The nanobody covers a surface formed by a helix, the loop that follows it and the beginning of the next helix. Exposed aromatic side chains lie here among mostly acidic neighbours, and the loop offers backbone groups for hydrogen bonding. The target is a type I restriction enzyme endonuclease domain-containing protein from Dialister, of which this sequence may be a single domain.

Target sequence: MVANPNDIRQEYEELQRLAEAMTKEEKRFSREGFENEDELAVYDILVYKKGLTPGDIKKIKQCAKDITAVIRKKLLEMDHWKEKEQTREDMKYAIRNTLAPDVPESYDWDDVQHLTQRLYEHAYRHY

Starting nanobody: EVQLVESGGGLVQAGGSLRLSCVASGINLSDKFLAWYRQPPGNERDWVATIAVVKRWYADSVKGRFTVSRDNAKNTLYLQMNSLEPEDTATYYCWDFYRKIWGQGTLVTVSS

Backbone model:
């Protein structure tokens, strides 16, 4: 018995749609406008308040990209950065100085300090 | 060598105003994250205000009464303190977040 060519084509198209859906689900960073999972991870940390406007979200996305970039820059500059108090403090300082100017207006100084600590802990665990 | 020197403190009656200055030498204050802290008698230092390039943040206890600012030409950080209360009595310090240095402090005493 030979399968109908139209049935085979329909099955292929359905499998292709499923593969595309799985790929998009696995690549949430691309859907959010990021280049990689590292930027998305920072973004997820930064979006911790409710009621953020689309403009706030835009600022947070750029901030996530900038923070990811500064962390990577510091990793290139500092060998074994976790082993010395000074280089751990330099990482935290770099994160805060990148974060604080660019947060939405609804984020206060306590928010900036809290997020700096969380981003530092993220960098410590993952790099 | 980098130094931060606070001035402008003194005795003032409640409701009064003072303007504190922090002059830097050996470092350019432009584009630096700087803060004012205060240490009430017998207590630890408390955060008062932070200034970045554009953004400013204030402790809840001083919002609307204190204003932090910077004069890049004079390499000076300011704290304008209005509507002073006895609870504002403290030694006031400026702080550089990068070099992690304090000034010597300037005493503000607010009498009732």
């Amino acid at each position: 018995m030979v399968a109908n060519p139209n049935d085979i084509r329909q099955e292929y198209e359905e499998l292709q749609r499923l593969a595309e859906a799985m790929t998009k689900e696995e690549k949430r960073f691309s859907r959010e406008g990021f280049e990689n999972e590292d930027e998305l991870a920072v973004y997820d940390i930064l979006v911790y308040k409710k009621g953020l406007t689309p403009g706030d979200i835009k600022k947070i996305k750029q901030c996530a990209k900038d923070i990811t970039a500064v962390i990577r820059k510091k990793l290139l500059e500092m060998d074994h950065w976790k082993e010395k108090e000074q280089t751990r403090e330099d990482m935290k300082y770099a994160i805060r100085n990148t974060l604080a100017p660019d947060v939405p207006e609804s984020y206060d100084w306590d928010d900036v300090q809290h997020l700096t600590q969380r981003l530092y802990e993220h960098a410590y665990r993952h790099y | 060598e980098v130094q931060l020197v606070e001035s402008g403190g003194g005795l003032v009656q409640a409701g009064g105003s003072l303007r504190l200055s922090c002059v830097a030498s050996g470092i350019n204050l432009s584009d630096k994250f700087l803060a004012w802290y205060r240490q009430p008698p017998g207590n630890e230092r408390d955060w008062v205000a932070t200034i970045a390039v554009v953004k400013r943040w204030y402790a809840d206890s001083v919002k609307g009464r204190f204003t932090v600012s910077r004069d890049n030409a004079k390499n000076t950080l300011y704290l304008q303190m209005n509507s002073l209360e006895p609870e504002d009595t403290a030694t006031y310090y400026c702080w550089d977040f990068y070099r992690k240095i304090w000034g010597q402090g300037t005493l503000v005493t607010v009498s009732s």

All structures and outcomes described here reflect how a structure prediction model sees the interface, and none is a laboratory measurement. Residues are numbered sequentially along each chain, without an antibody numbering scheme.

In the starting complex, binder F33 in CDR1 rests against target N97, A100 and P101. Framework W47 and the CDR2 residues T50 and W57 gather around the target's W109, while K55, also in CDR2, reaches the target loop. From CDR3, F97, Y98 and K100 meet the first helix. Each trial alters the best design so far, called the parent sequence, and is compared with it.

The first trial, K55I, is predicted to weaken binding. The parent's lysine donates a hydrogen bond to the backbone of target V103, which isoleucine's short hydrocarbon side chain cannot do. The variant cannot be placed reliably on the target, so the loss of this bond is only an inferred cause.

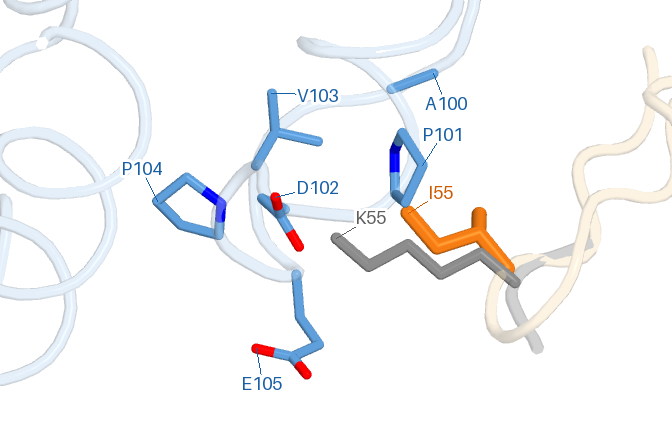
K55I overlaid on the parent's pose near target V103, with the old side chain gray, the new one orange and target residues blue. Dashes in these pictures mark polar contacts in a single prediction; only those that persist from model to model count as bonds in the text.

With Y98V and K100Y in CDR3, the second trial ranks worse. In the parent, Y98 lies against target Y93 and K100 forms a salt bridge with target E89. The changes remove a ring and a positive charge at once, and no dependable pose emerges to show which matters more.

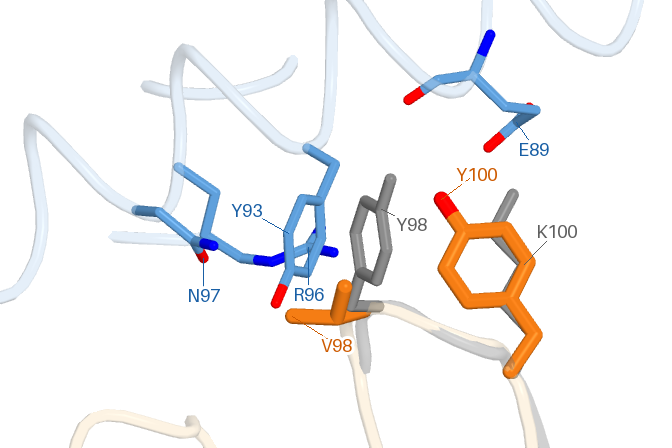
Y98V and K100Y overlaid on the parent's pose, near target E89 and Y93.

The third trial pairs F97T with Y98V and is expected to give a weaker binder. The parent's F97 touches target Y93, R96 and W109, linking the two helices. Small, branched side chains probably cover less of this surface than the two rings, although the variant's placement is uncertain.

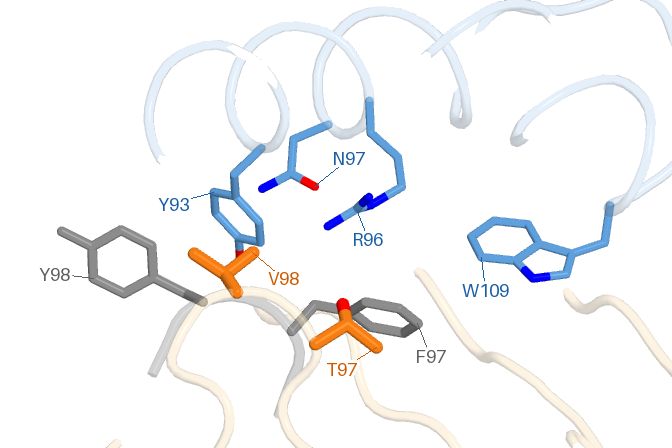
F97T and Y98V overlaid on the parent's pose, near target Y93, R96 and W109.

W57R and Y98V, combined in the fourth trial, also rank worse. Binder W57 spreads its indole over target A100, D108 and W109. Arginine might suit the nearby acids but gives up that broad face. The pose is unresolved, and Y98V could contribute to the decline.

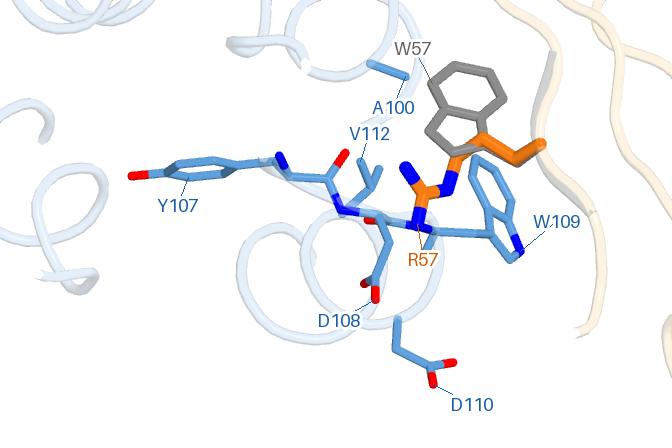
W57R overlaid on the parent's pose, near target A100, D108 and W109.

In the fifth trial, Y98F and K100R are predicted to weaken binding. Both are conservative, keeping a ring for target Y93 and a positive charge for target E89. The variant nevertheless finds no convincing position, so contacts cannot explain the result.

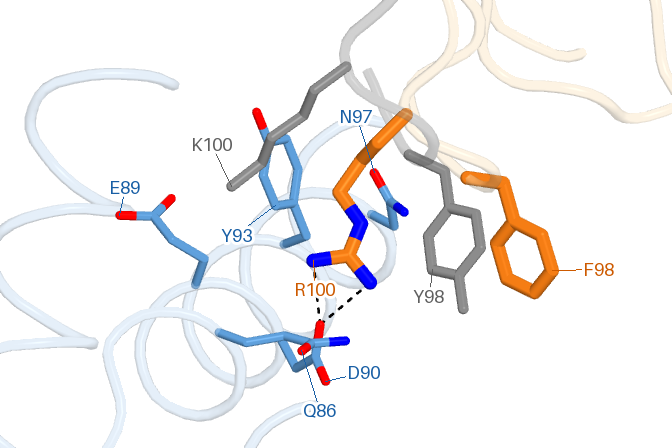
Y98F and K100R beside target E89 and Y93.

The sixth trial introduces K55R and K100R, and it ranks far better. R55 keeps the hydrogen bond to the backbone of target V103 and also bonds to that of P104, plausibly because its guanidinium group spreads donors over a wider span than lysine's amine. R100 still lies against target E89, though without the salt bridge. Neither change can be credited alone, and both enter the parent sequence.

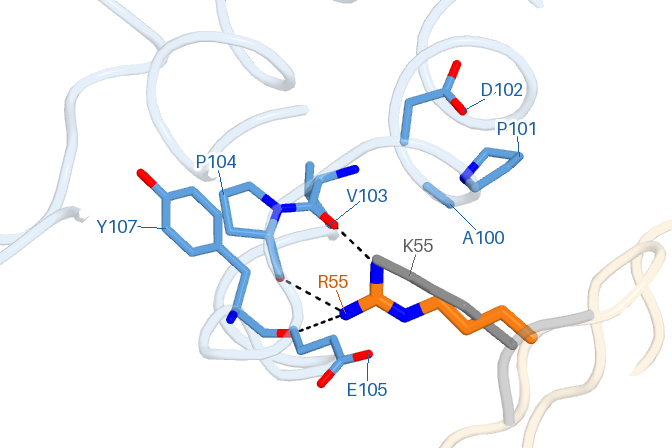
K55R beside the target loop, including V103, P104 and E105.

Y98G with R100Y, the seventh trial, is expected to make a much weaker binder. Glycine leaves only a glancing contact with target Y93 and may loosen CDR3. The new Y100 touches target E89 and hydrogen bonds to it, but carries no charge. Elsewhere, binder R55 loses its bond to the backbone of target P104.

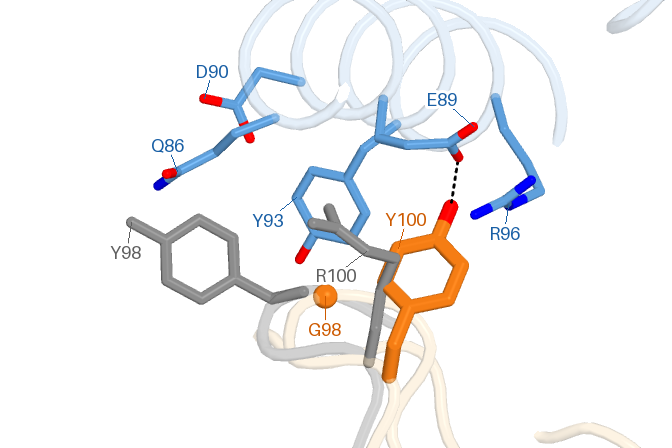
Y98G and R100Y near target E89 and Y93.

The eighth trial, F33W with Y98A, ranks far worse. Tryptophan may be too bulky for the place F33 occupies against target N97, A100 and P101, while alanine removes the ring that meets target Y93. With no trustworthy pose, both explanations remain tentative.

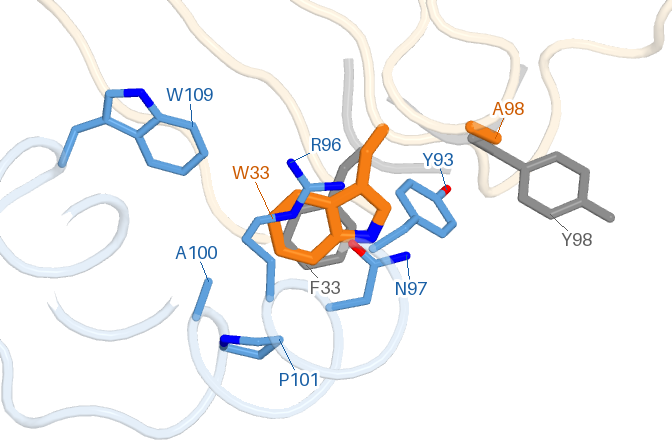
F33W and Y98A near target Y93, N97, A100 and P101.

Made alone in the ninth trial, Y98L is predicted to weaken binding. Leucine still touches target Y93, so hydrophobic contact as such seems insufficient. Tyrosine's flat ring may fit better, and its hydroxyl may matter too, since the pair containing Y98F also lost ground.

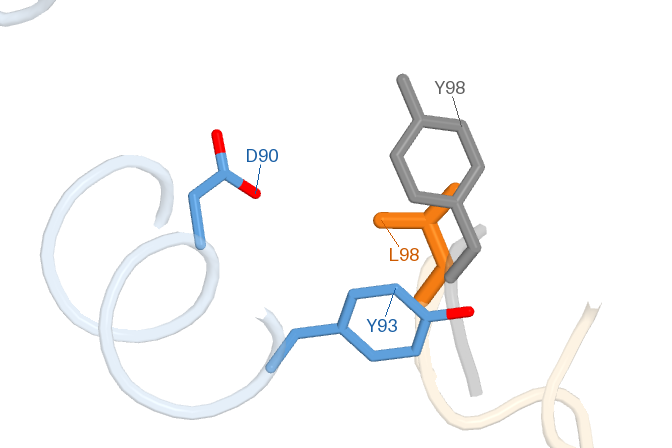
Y98L beside target D90 and Y93.

R55K and F97Y together rank worse in the tenth trial. The restored lysine touches target P101 and bonds to the backbone of V103, but no longer to that of P104. Binder Y97 meets target Y93, R96 and W109 just as phenylalanine does. The contacts therefore point toward position 55, without isolating it.

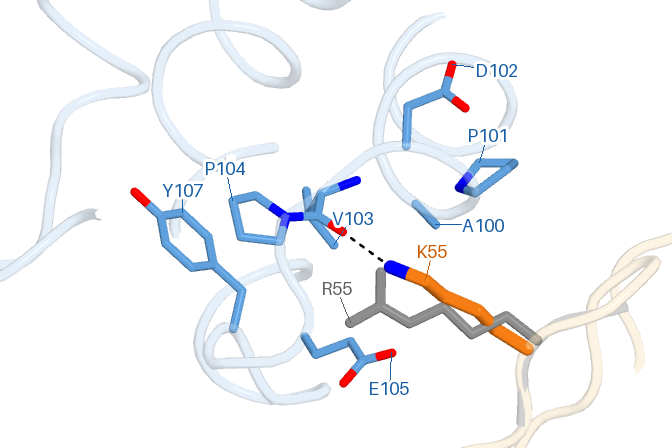
R55K beside target P101, V103 and P104.

The eleventh trial, F33K, is expected to yield a far weaker binder. A flexible, charged side chain replaces the ring on the largely nonpolar patch at target A100 and P101. The variant has no settled pose, but lost packing and the cost of burying a charge are plausible causes.

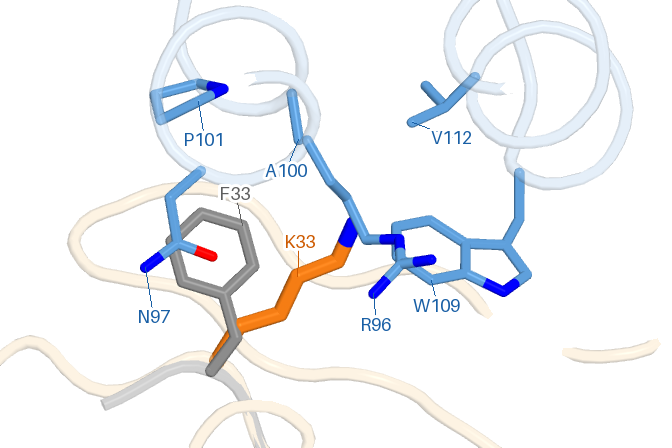
F33K overlaid on the parent's pose, near target N97, A100 and P101.

R100Y on its own, in the twelfth trial, ranks far worse. Tyrosine retains contact with target E89 and adds a hydrogen bond to it, so the contacts do not account for the drop. One possibility is that a positive charge is useful near this acid even without a salt bridge.

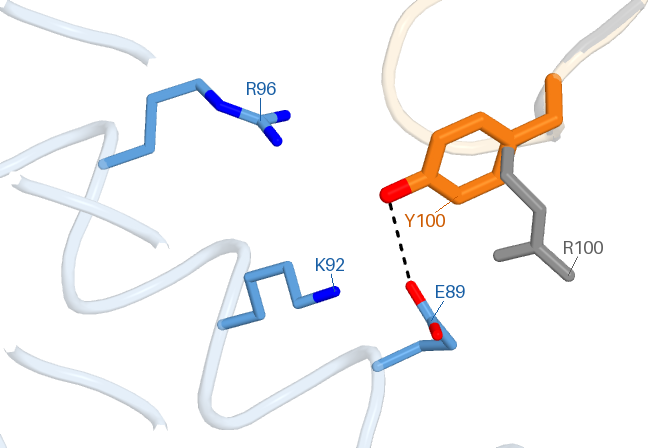
R100Y near target E89, K92 and R96, with the parent laid onto the new pose.

For the thirteenth trial, W57N and Y98V are predicted to weaken binding. The nanobody adopts a different pose, in which N57 meets target Y93 in place of A100, D108 and W109, and V98 moves from target Y93 to W109. This exchange suggests that the original rings help to fix its orientation.

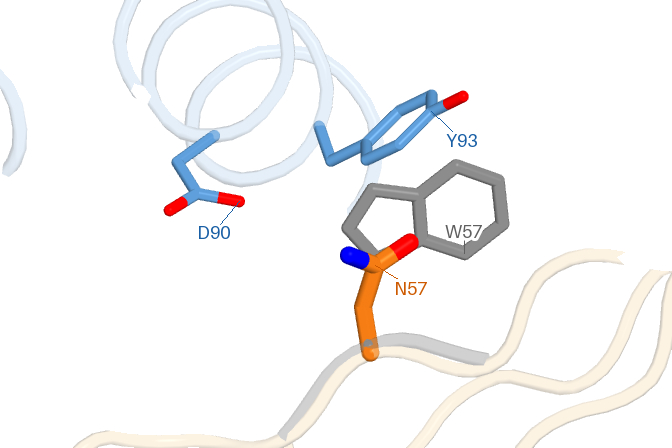
W57N near target D90 and Y93, with the parent laid onto the new pose.

The fourteenth trial, T50V in CDR2, is predicted to strengthen binding. Valine has nearly the shape of threonine, with a methyl in place of the hydroxyl, and it likewise sits against target W109. A wholly nonpolar neighbour probably suits that indole better. Binder W47 also gains packing and a hydrogen bond with target D110, and binder R100 bonds to target Q86. V50 is carried forward.

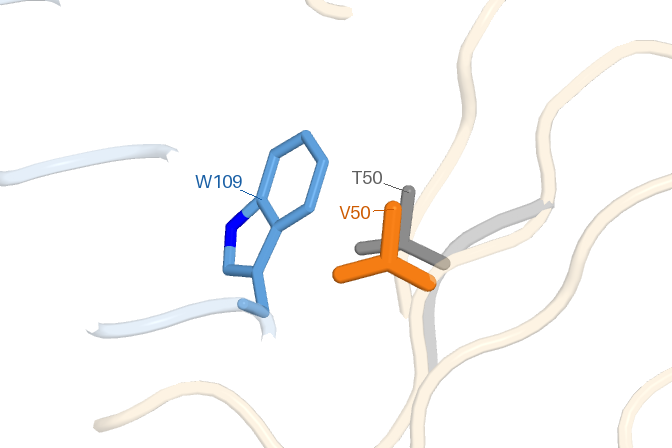
T50V beside target W109.

L29I and D31I in CDR1 make up the fifteenth trial, which ranks worse. Neither position touches the target consistently before or after, so contacts offer no explanation. An effect on the loop's shape is possible.

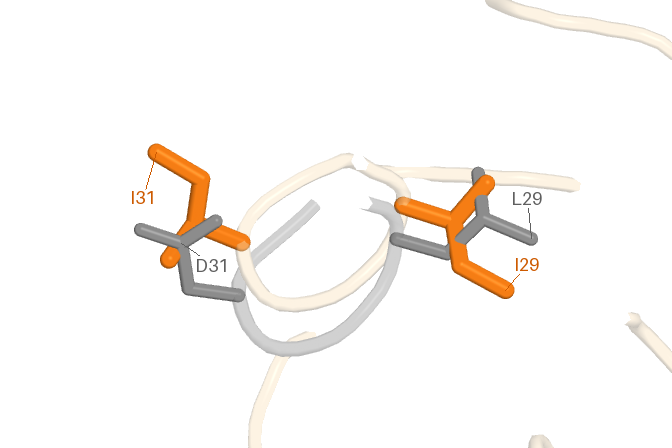
L29I and D31I, with no target residue close enough to be drawn.

The sixteenth trial combines L29I with F97Y and is expected to give a stronger binder. I29 still makes no lasting contact. Y97 gives up target Y93, stays against R96 and W109, and forms a hydrogen bond to W109. That bond may help, but it is absent in the tenth trial, and each change has already appeared in a poorer pair, so context seems to matter. Both join the parent sequence.

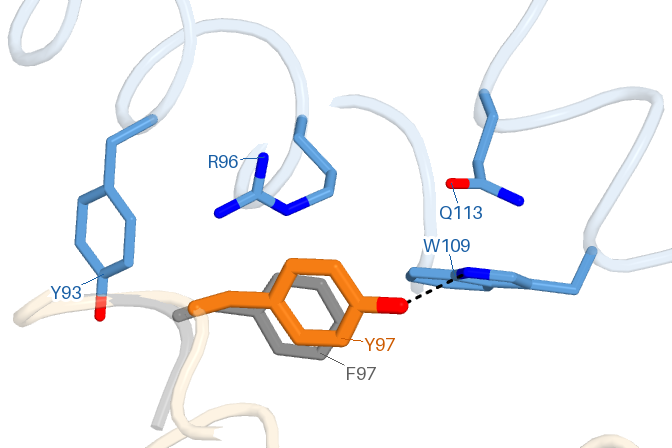
F97Y among target Y93, R96, W109 and Q113.

F33Y with Y98L, the seventeenth trial, ranks worse. In this parent, F33 reaches target W109 as well as N97, A100 and P101, and tyrosine keeps all of these except P101. L98 still touches target Y93. Because Y98L is unfavourable alone in an earlier parent, the added hydroxyl at position 33 cannot be assigned the blame.

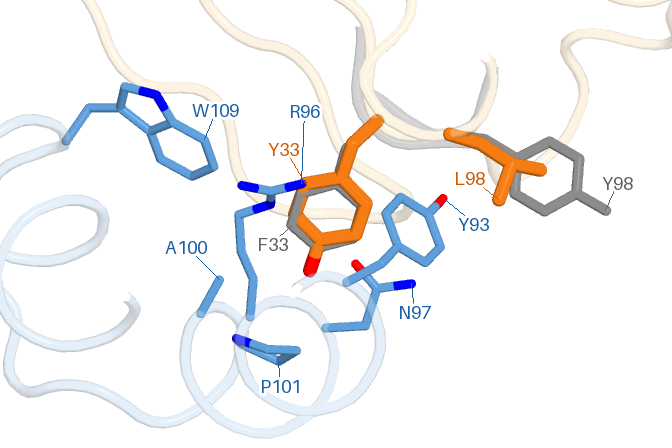
F33Y and Y98L near target Y93, A100, P101 and W109.

The best design overall comes from the sixteenth trial and carries L29I, T50V, K55R, F97Y and K100R. It ranks far better than the starting nanobody, and its predicted interface is moderately confident.

Final nanobody: EVQLVESGGGLVQAGGSLRLSCVASGINISDKFLAWYRQPPGNERDWVAVIAVVRRWYADSVKGRFTVSRDNAKNTLYLQMNSLEPEDTATYYCWDYYRRIWGQGTLVTVSS

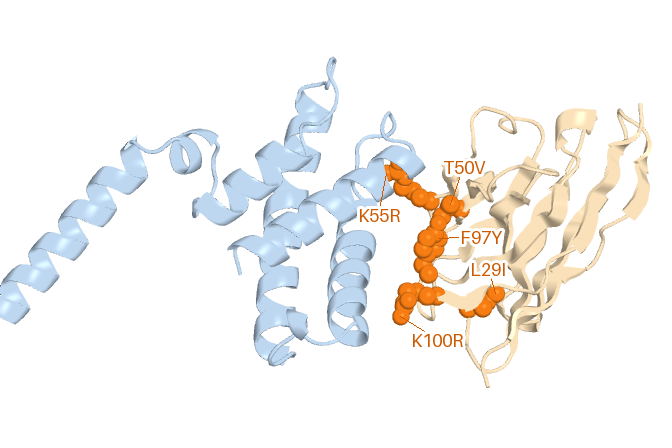
The final complex, with the target pale blue, the binder pale orange and the side chains that differ from the start as orange spheres.

The predictions favor a binder that surrounds the target's W109 with aromatic and nonpolar side chains, here F33, W47, V50, W57 and Y97. Valine is preferred to threonine at position 50, while support for tyrosine at 97 comes only in company with I29. Along the first helix, they favor phenylalanine at binder position 33 over target A100 and P101, and tyrosine at 98 against target Y93.

At the edges, the predictions favor long, positively charged side chains. In the final complex, binder R55 hydrogen bonds to the backbone of target A100 and V103 and forms a salt bridge with E105, while binder R100 rests on target E89. The changes to avoid are lysine at 33, isoleucine at 55, tyrosine at 100 and leucine at 98, and probably any other replacement of the rings at 57, 97 and 98 with nonaromatic side chains. Binder D46 remains close to the like-charged target D110, a possible repulsion that no trial examines.